Substitutions in a minibinder against a polyketide cyclase

A loop methionine marks the binding site on the target, a polyketide cyclase from Pseudomonadota. Beside it lies a largely aromatic pocket with charged residues at its edge. The binder is a 72-residue miniprotein. All structures and binding effects described here come from computation rather than measurement.

Target sequence: MRQPFSPHLLLALALSAASTLSLPAQAQNLSTEQARAAIAPFYDALNAAPGKDPVALVLQATHPEWVSCSSHDDCKPRDKVAPAIAGFHKAIPNLMWDIKELLVSGNRVIVRGEASGTPVGAFMGVAHSSKSFRIMSIDIHTVENGKLTRSYHVEDWMNAARQLAEK

Starting binder sequence: SEAEELVDEIVEEFGDDFLVDIVMSPDFVIDQDSTEVVLELGGEEYVFTFDTKAEGKAFALAVLERASRSMF

A model of the two together, with the target as the first chain:
């Protein structure tokens, strides 16, 4: 972009530089209310409902560079995660993710949750039986500027498989 | 384990996208009485044949366990 030089532009550039050096130090210590507000649209995306757009809700909750890590080394970008959630809703149309405990440490939010639902077909390699599962999850989110930048998570999916396979 | 090493080799060759597909598939069911496991990899079906039912089951469970840690 071509701009003509101006003495008033030098003053504006100095103010812009001061603004860019203002790191989000205030985002390092979330209140419980700030933490709950930051994560709420993500858990709204996880909960299935008729007519819901989970992709839009993930986009609302997350920075474009957000990654979701199901292990230390297995991190998926936003554009893989959002469609996968929609896939879960098709497999489990009553999927619910209930927050049981929320803890805040600086700009990190720890959620102990409960995922439950009734698959409409086979799920986790278990034949359809109209049974439901109820499992624990743990999520650790990093929040910057009110949005998620990284989430580490584990879910007890093998226990879901066991529950679905019970007679 | 041998089952886990085989899963690692499959992931290295085909990537890990198939893991999510397996857990969410309405048609994938682990057959504990078979010496064969069928996986869809890269749009093709692959039949993995084992000497024993126990080995086939161990592989199928290793696939499922890896997939359980690779969901979104």
């Amino acid at each position: 972009m071509r701009q003509p030089f101006s003495p008033h532009l030098l003053l504006a550039l100095a103010l812009s530089a001061a603004s860019t050096l203002s790191l989000p130090a205030q985002a390092q210590n979330l209140s419980t209310e700030q933490a709950r507000a930051a994560i709420a649209p993500f858990y709204d995306a996880l909960n299935a409902a008729p007519g819901k757009d989970p992709v839009a809700l993930v986009l609302q909750a997350t920075h474009p560079e957000w990654v979701s890590c199901s292990s230390h080394d297995d991190c998926k970008p936003r554009d893989k995660v959002a469609p996968a959630i929609a896939g879960f809703h098709k497999a489990i149309p009553n999927l619910m993710w209930d927050i049981k405990e929320l803890l805040v440490s600086g700009n990190r939010v720890i959620v102990r949750g409960e995922a439950s639902g009734t698959p409409v077909g086979a799920f986790m390699g278990v034949a359809h039986s109209s049974k439901s599962f109820r499992i624990m999850s743990i999520d650790i989110h990093t929040v910057e500027n009110g949005k998620l930048t990284r989430s580490y998570h584990v879910e007890d999916w093998m226990n879901a498989a066991r529950q679905l396979a019970e007679k | 384990s041998e089952a886990e090493e085989l899963v690692d080799e499959i992931v290295e060759e085909f990537g890990d996208d198939f893991l999510v597909d397996i857990v969410m598939s309405p048609d994938f069911v682990i057959d504990q009485d078979s010496t064969e496991v069928v996986l869809e990899l890269g749009g093709e079906e692959y039949v993995f044949t084992f000497d024993t039912k126990a080995e086939g089951k161990a592989f199928a469970l290793a696939v499922l366990e890896r997939a359980s840690r690779s969901m979104f």

In the starting design, binder V23, L64 and M71 gather around that methionine, target M124. Binder V23, P26 and I30 form backbone hydrogen bonds with target M124, A122 and G125, respectively. At the binder's C terminus, M71 and F72 reach toward the aromatic residues around target F88. Each variant carries one binder substitution and is compared with the reference, the best design up to that point.

For S to V at position 70, predicted binding is sharply down. Binder S70 ends helix 3 and hydrogen bonds to target D74. Valine keeps the backbone bond to target K76 but can only rest against D74. The likely cost is a carboxylate left facing a nonpolar group in place of a hydroxyl. The starting design remains the reference.

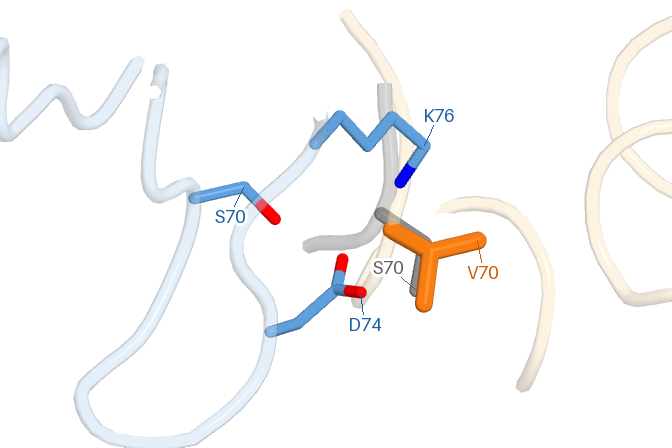
S to V at binder position 70, with the old side chain gray, the new one orange, and target S70, D74 and K76 blue. These views use one predicted model apiece and draw its polar contacts as dashes; the description keeps to bonds found in a majority of the models.

Given P to W at position 26, the model expects greatly diminished binding. The loop proline makes a backbone hydrogen bond with target A122, whereas tryptophan lies against target V120 and G121 and loses that bond. The bulky ring may push the two backbones out of alignment.

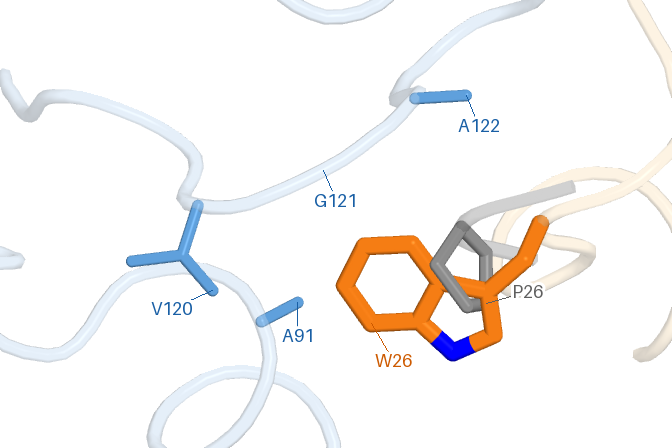
P to W at binder position 26, with target A91, V120, G121 and A122.

F to E at position 18 leaves the binder's predicted hold on the target tighter. Neither residue at this helix 2 position makes steady contact with the target, and elsewhere binder M24 loses its contact with target G87. The contacts do not explain the gain. This variant becomes the reference.

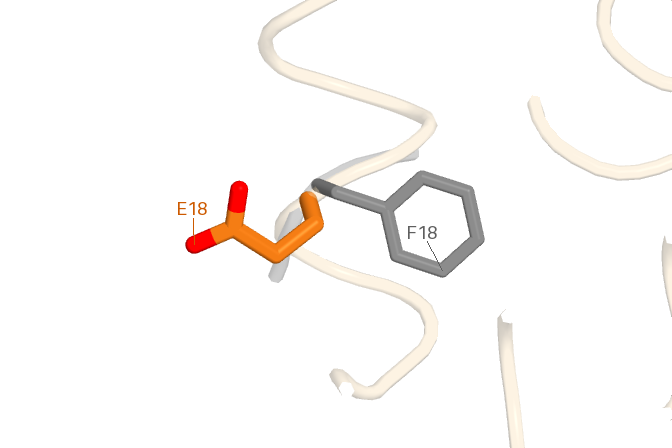
F to E at binder position 18, with no target residue close enough to be drawn.

If E to Y at position 65 is introduced, binding is predicted to stay about the same. Both side chains lie against target M158 from helix 3, so the ring apparently adds little to what the aliphatic part of glutamate supplies. The reference keeps E65.

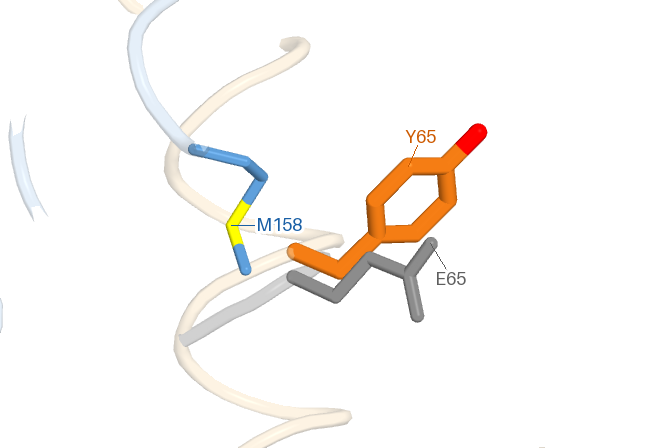
E to Y at binder position 65, with target M158.

For P to D at position 26, computed binding is essentially flat. In the current reference, the proline only grazes target A122. Aspartate contacts target G121 and hydrogen bonds to the backbone of A122. A small residue that engages A122 seems acceptable where tryptophan is not, but it brings no advantage, and P26 stays.

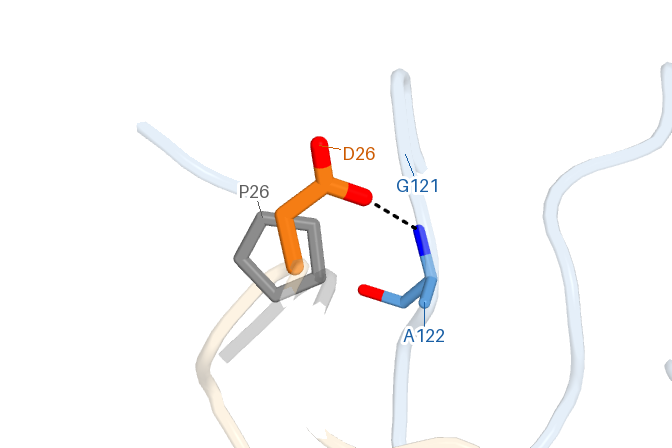
P to D at binder position 26, with target G121 and A122.

Given V to E at position 23, the model expects much weaker binding. Both residues, in helix 2, touch target M124 and bond to its backbone. Elsewhere, binder F28 loses target G125 and binder F72 loses target I85, although binder P26 regains its backbone bond. A charge pressed against the nonpolar methionine is a plausible cause.

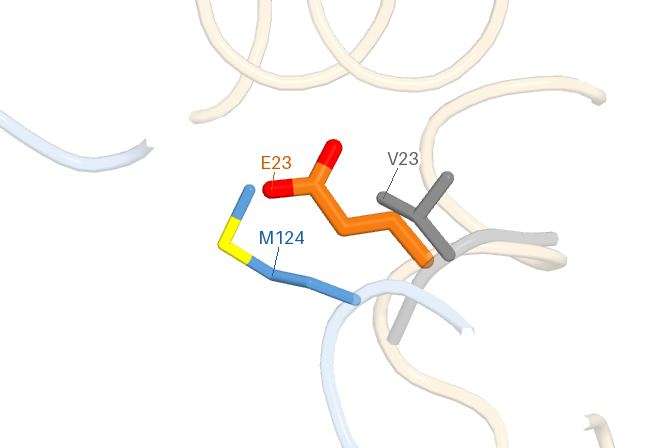
V to E at binder position 23, with target M124.

M to V at position 71 leaves the modelled hold far looser. From the binder's C-terminal tail, methionine spans target F88, M124 and W157. The shorter, branched valine still meets both aromatic residues but no longer reaches M124, which suggests that side-chain length matters here.

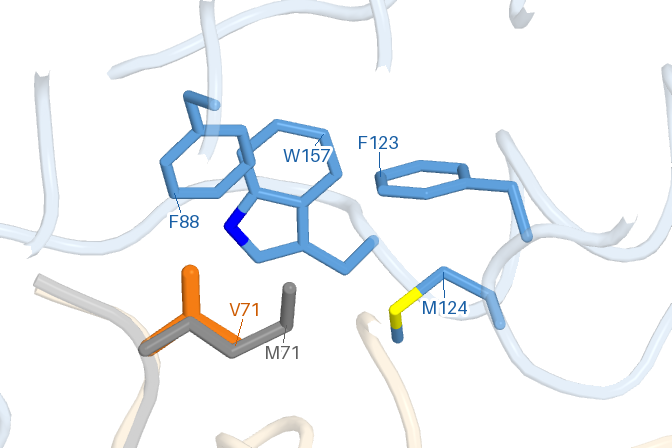
M to V at binder position 71, with target F88, F123, M124 and W157.

If M to A at position 71 is introduced, binding is predicted to weaken greatly. The model cannot place this variant reliably, so its contacts are unknown. A methyl group presumably cannot fill the space that methionine occupies among target F88, M124 and W157. The reference retains M71.

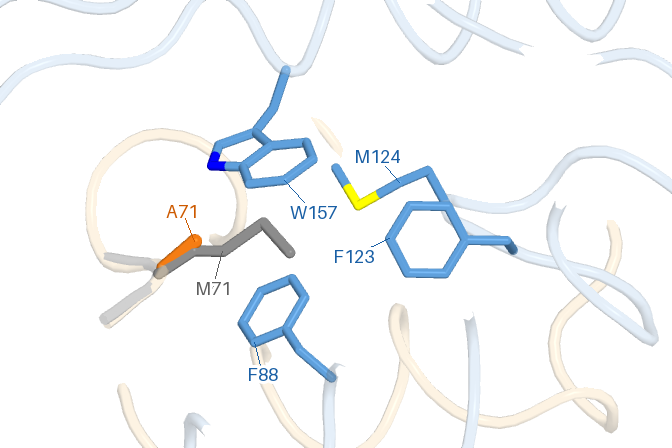
M to A at binder position 71, with target F88, F123, M124 and W157.

For F to L at position 72, predicted binding is up. Leucine at the binder's terminus contacts target L46, I85, F88 and W97, just as phenylalanine does in the reference. The smaller side chain may settle more easily into this nonpolar pocket, though the contacts alone do not show why. L72 joins E18 in the reference.

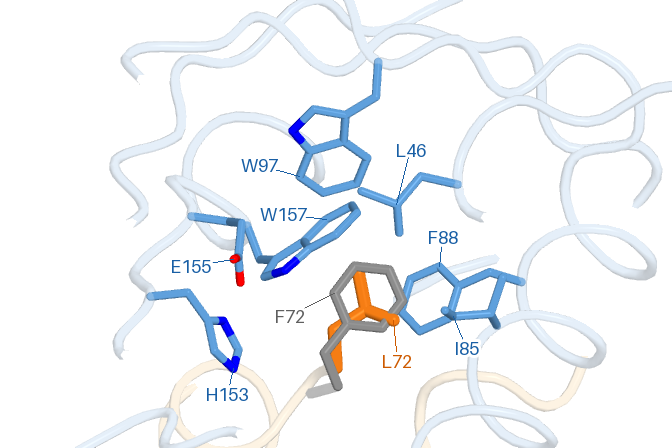
F to L at binder position 72, with target residues including L46, I85, F88 and W97.

Given V to K at position 29, the model expects diminished binding. The loop valine rests on target A127. Lysine gives up that contact and only brushes target A122 and G125, while binder F28 gains a contact with target M124. Losing the small nonpolar contact at A127 probably accounts for the decline.

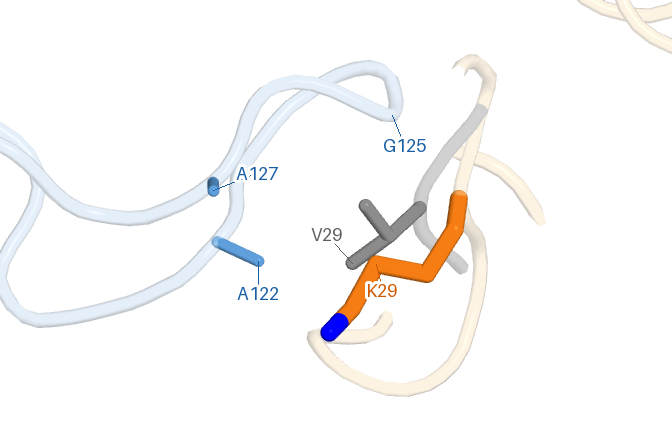
V to K at binder position 29, with target A122, G125 and A127.

V to H at position 29 leaves the predicted hold about as it was. Histidine preserves the contact with target A127, supporting the idea that this contact matters more than the identity of the residue. Binder P26 regains its backbone bond to target A122, and binder E65 loses target M158. The reference keeps V29.

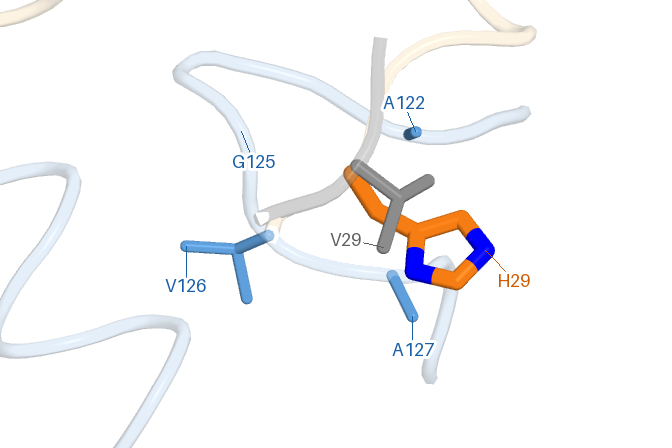
V to H at binder position 29, with target A122, G125, V126 and A127.

If F to V at position 28 is introduced, binding is predicted to improve. Phenylalanine in this loop lies against target G125, whereas valine only skims target A122 and G125. The benefit may be indirect, since backbone hydrogen bonds form from binder P26 to target A122 and from binder L72 to target K76. Binder S68 also shifts from target M158 to W157, and L72 loses target I85. V28 is carried forward with E18 and L72.

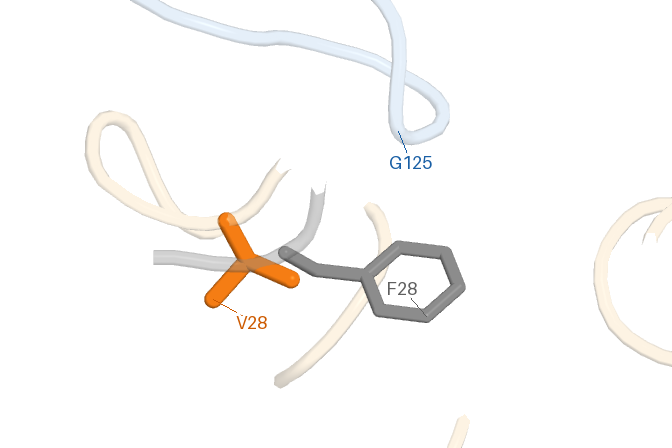
F to V at binder position 28, with target G125.

For S to F at position 25, computed binding is steeply down. The loop serine makes only glancing contact with target A122 and F123, while phenylalanine reaches G87, K90 and A91 on the target. With this change, binder P26 loses its backbone bond to A122 and binder M71 loses F123. As at position 26, added bulk appears to disturb the pairing of the loops.

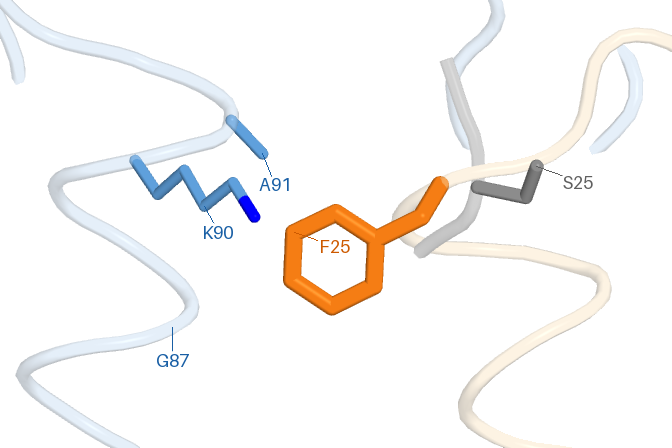
S to F at binder position 25, with target G87, K90 and A91.

Given D to S at position 17, the model expects essentially unaltered binding. This helix 2 aspartate forms a salt bridge with target K80 in the starting design but scarcely reaches it in the current reference. Serine has no steady target contact, and there is apparently little left to lose. D17 is retained.

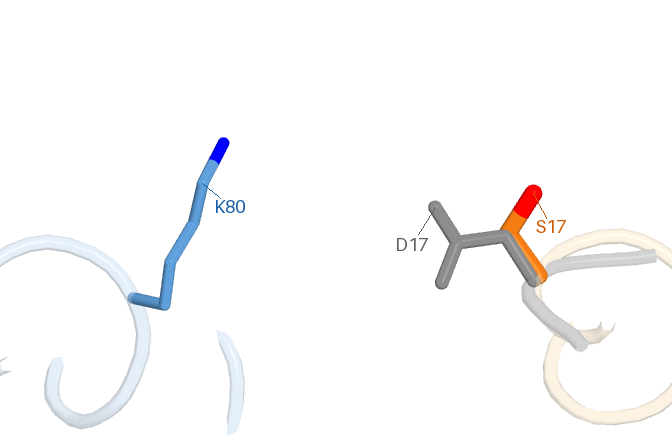
D to S at binder position 17, with target K80.

V to K at position 23 leaves the predicted hold much looser. Lysine keeps the contact and backbone bond with target M124, but binder S70 loses its hydrogen bonds to target D74 and K76, and binder L72 loses its bond to K76. Since both charges fare badly here, the position probably needs a compact, nonpolar side chain.

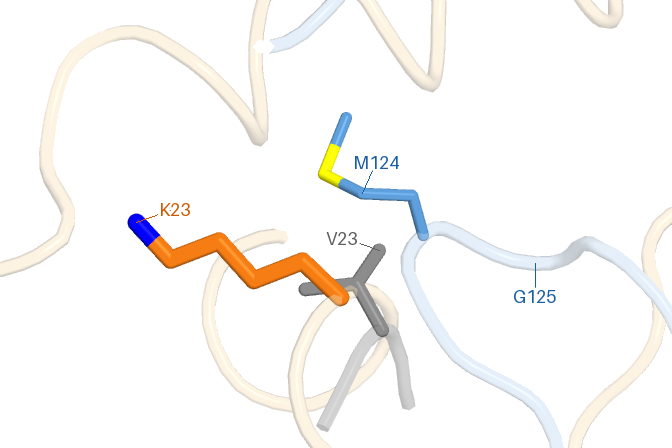
V to K at binder position 23, with target M124 and G125.

If M to K at position 71 is introduced, binding is expected to weaken severely. Methionine in the current reference contacts target F88, F123, M124 and W157, of which lysine keeps only F88. Neighbouring binder L72 also loses target K76, W97 and H153. Lysine has the length that valine and alanine lack, but its charge is likely unsuited to these nonpolar surroundings.

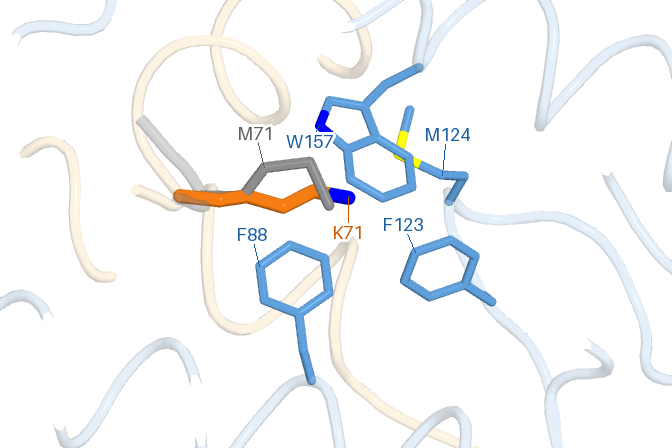
M to K at binder position 71, with target F88, F123, M124 and W157.

For A to E at position 54, predicted binding is about level. Neither residue at this helix 3 position contacts the target steadily, which is consistent with the lack of effect. The substitution is not carried forward.

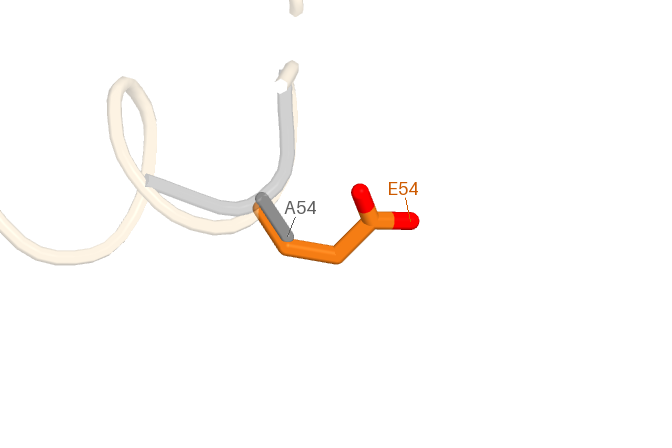
A to E at binder position 54, with no target residue close enough to be drawn.

Given L to E at position 72, the model expects little change in binding. Leucine contacts target F88, W97 and H153 and makes a backbone hydrogen bond to target K76. Glutamate instead forms a salt bridge with K76, hydrogen bonds to target S68 and H153, and lies along target K76, V81 and A84. Binder S68 loses its contact with target W157. The new polar interactions seem to offset the lost nonpolar ones, and the reference keeps L72.

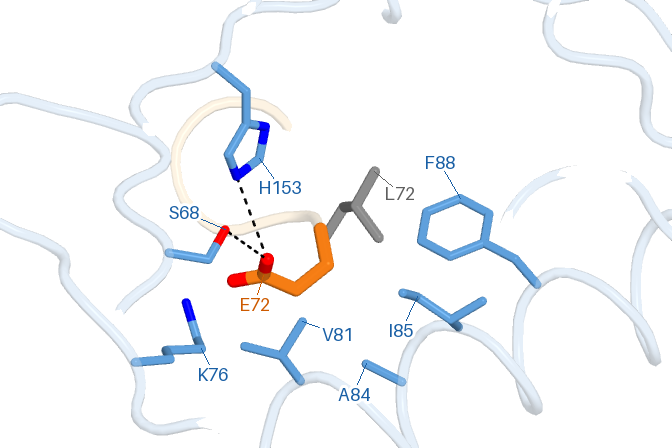
L to E at binder position 72, with target S68, K76, V81, A84, I85, F88 and H153.

The best design of the series combines F to E at position 18, F to V at position 28 and F to L at position 72. Its predicted binding is far better than that of the starting design, and its interface is modelled with confidence.

Final binder sequence: SEAEELVDEIVEEFGDDELVDIVMSPDVVIDQDSTEVVLELGGEEYVFTFDTKAEGKAFALAVLERASRSML

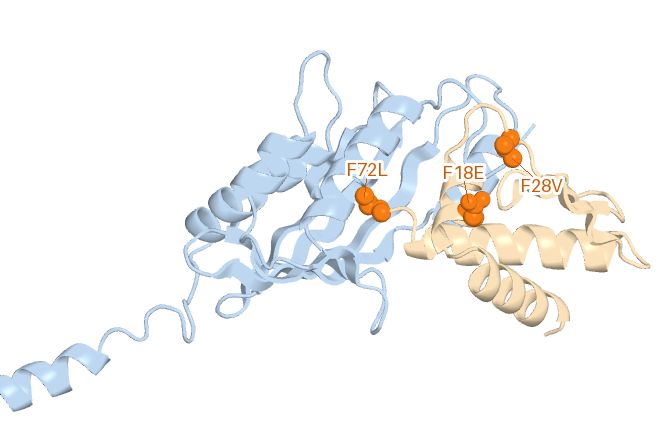
The final complex, with the target pale blue, the binder pale orange and the side chains that differ from the start as orange spheres.

The predictions favor a binder that surrounds target M124 with nonpolar side chains and pairs with the backbone of its loop through binder positions 23, 26 and 30. Position 23 prefers valine to either charge. Position 71 does best with a long, uncharged methionine reaching target F88, F123, M124 and W157, and position 70 with a serine hydroxyl directed at target D74. Position 29 appears to need contact with target A127, which valine or histidine provides. Position 72 prefers leucine to phenylalanine and also accepts a glutamate that finds polar partners. Valine at 28 and glutamate at 18 each outperform phenylalanine despite little or no direct contact. The changes to avoid, as modelled, are large aromatic residues at binder positions 25 and 26, a charge at 23, lysine at 29, loss of the hydroxyl at 70, and a shorter or positively charged side chain at 71.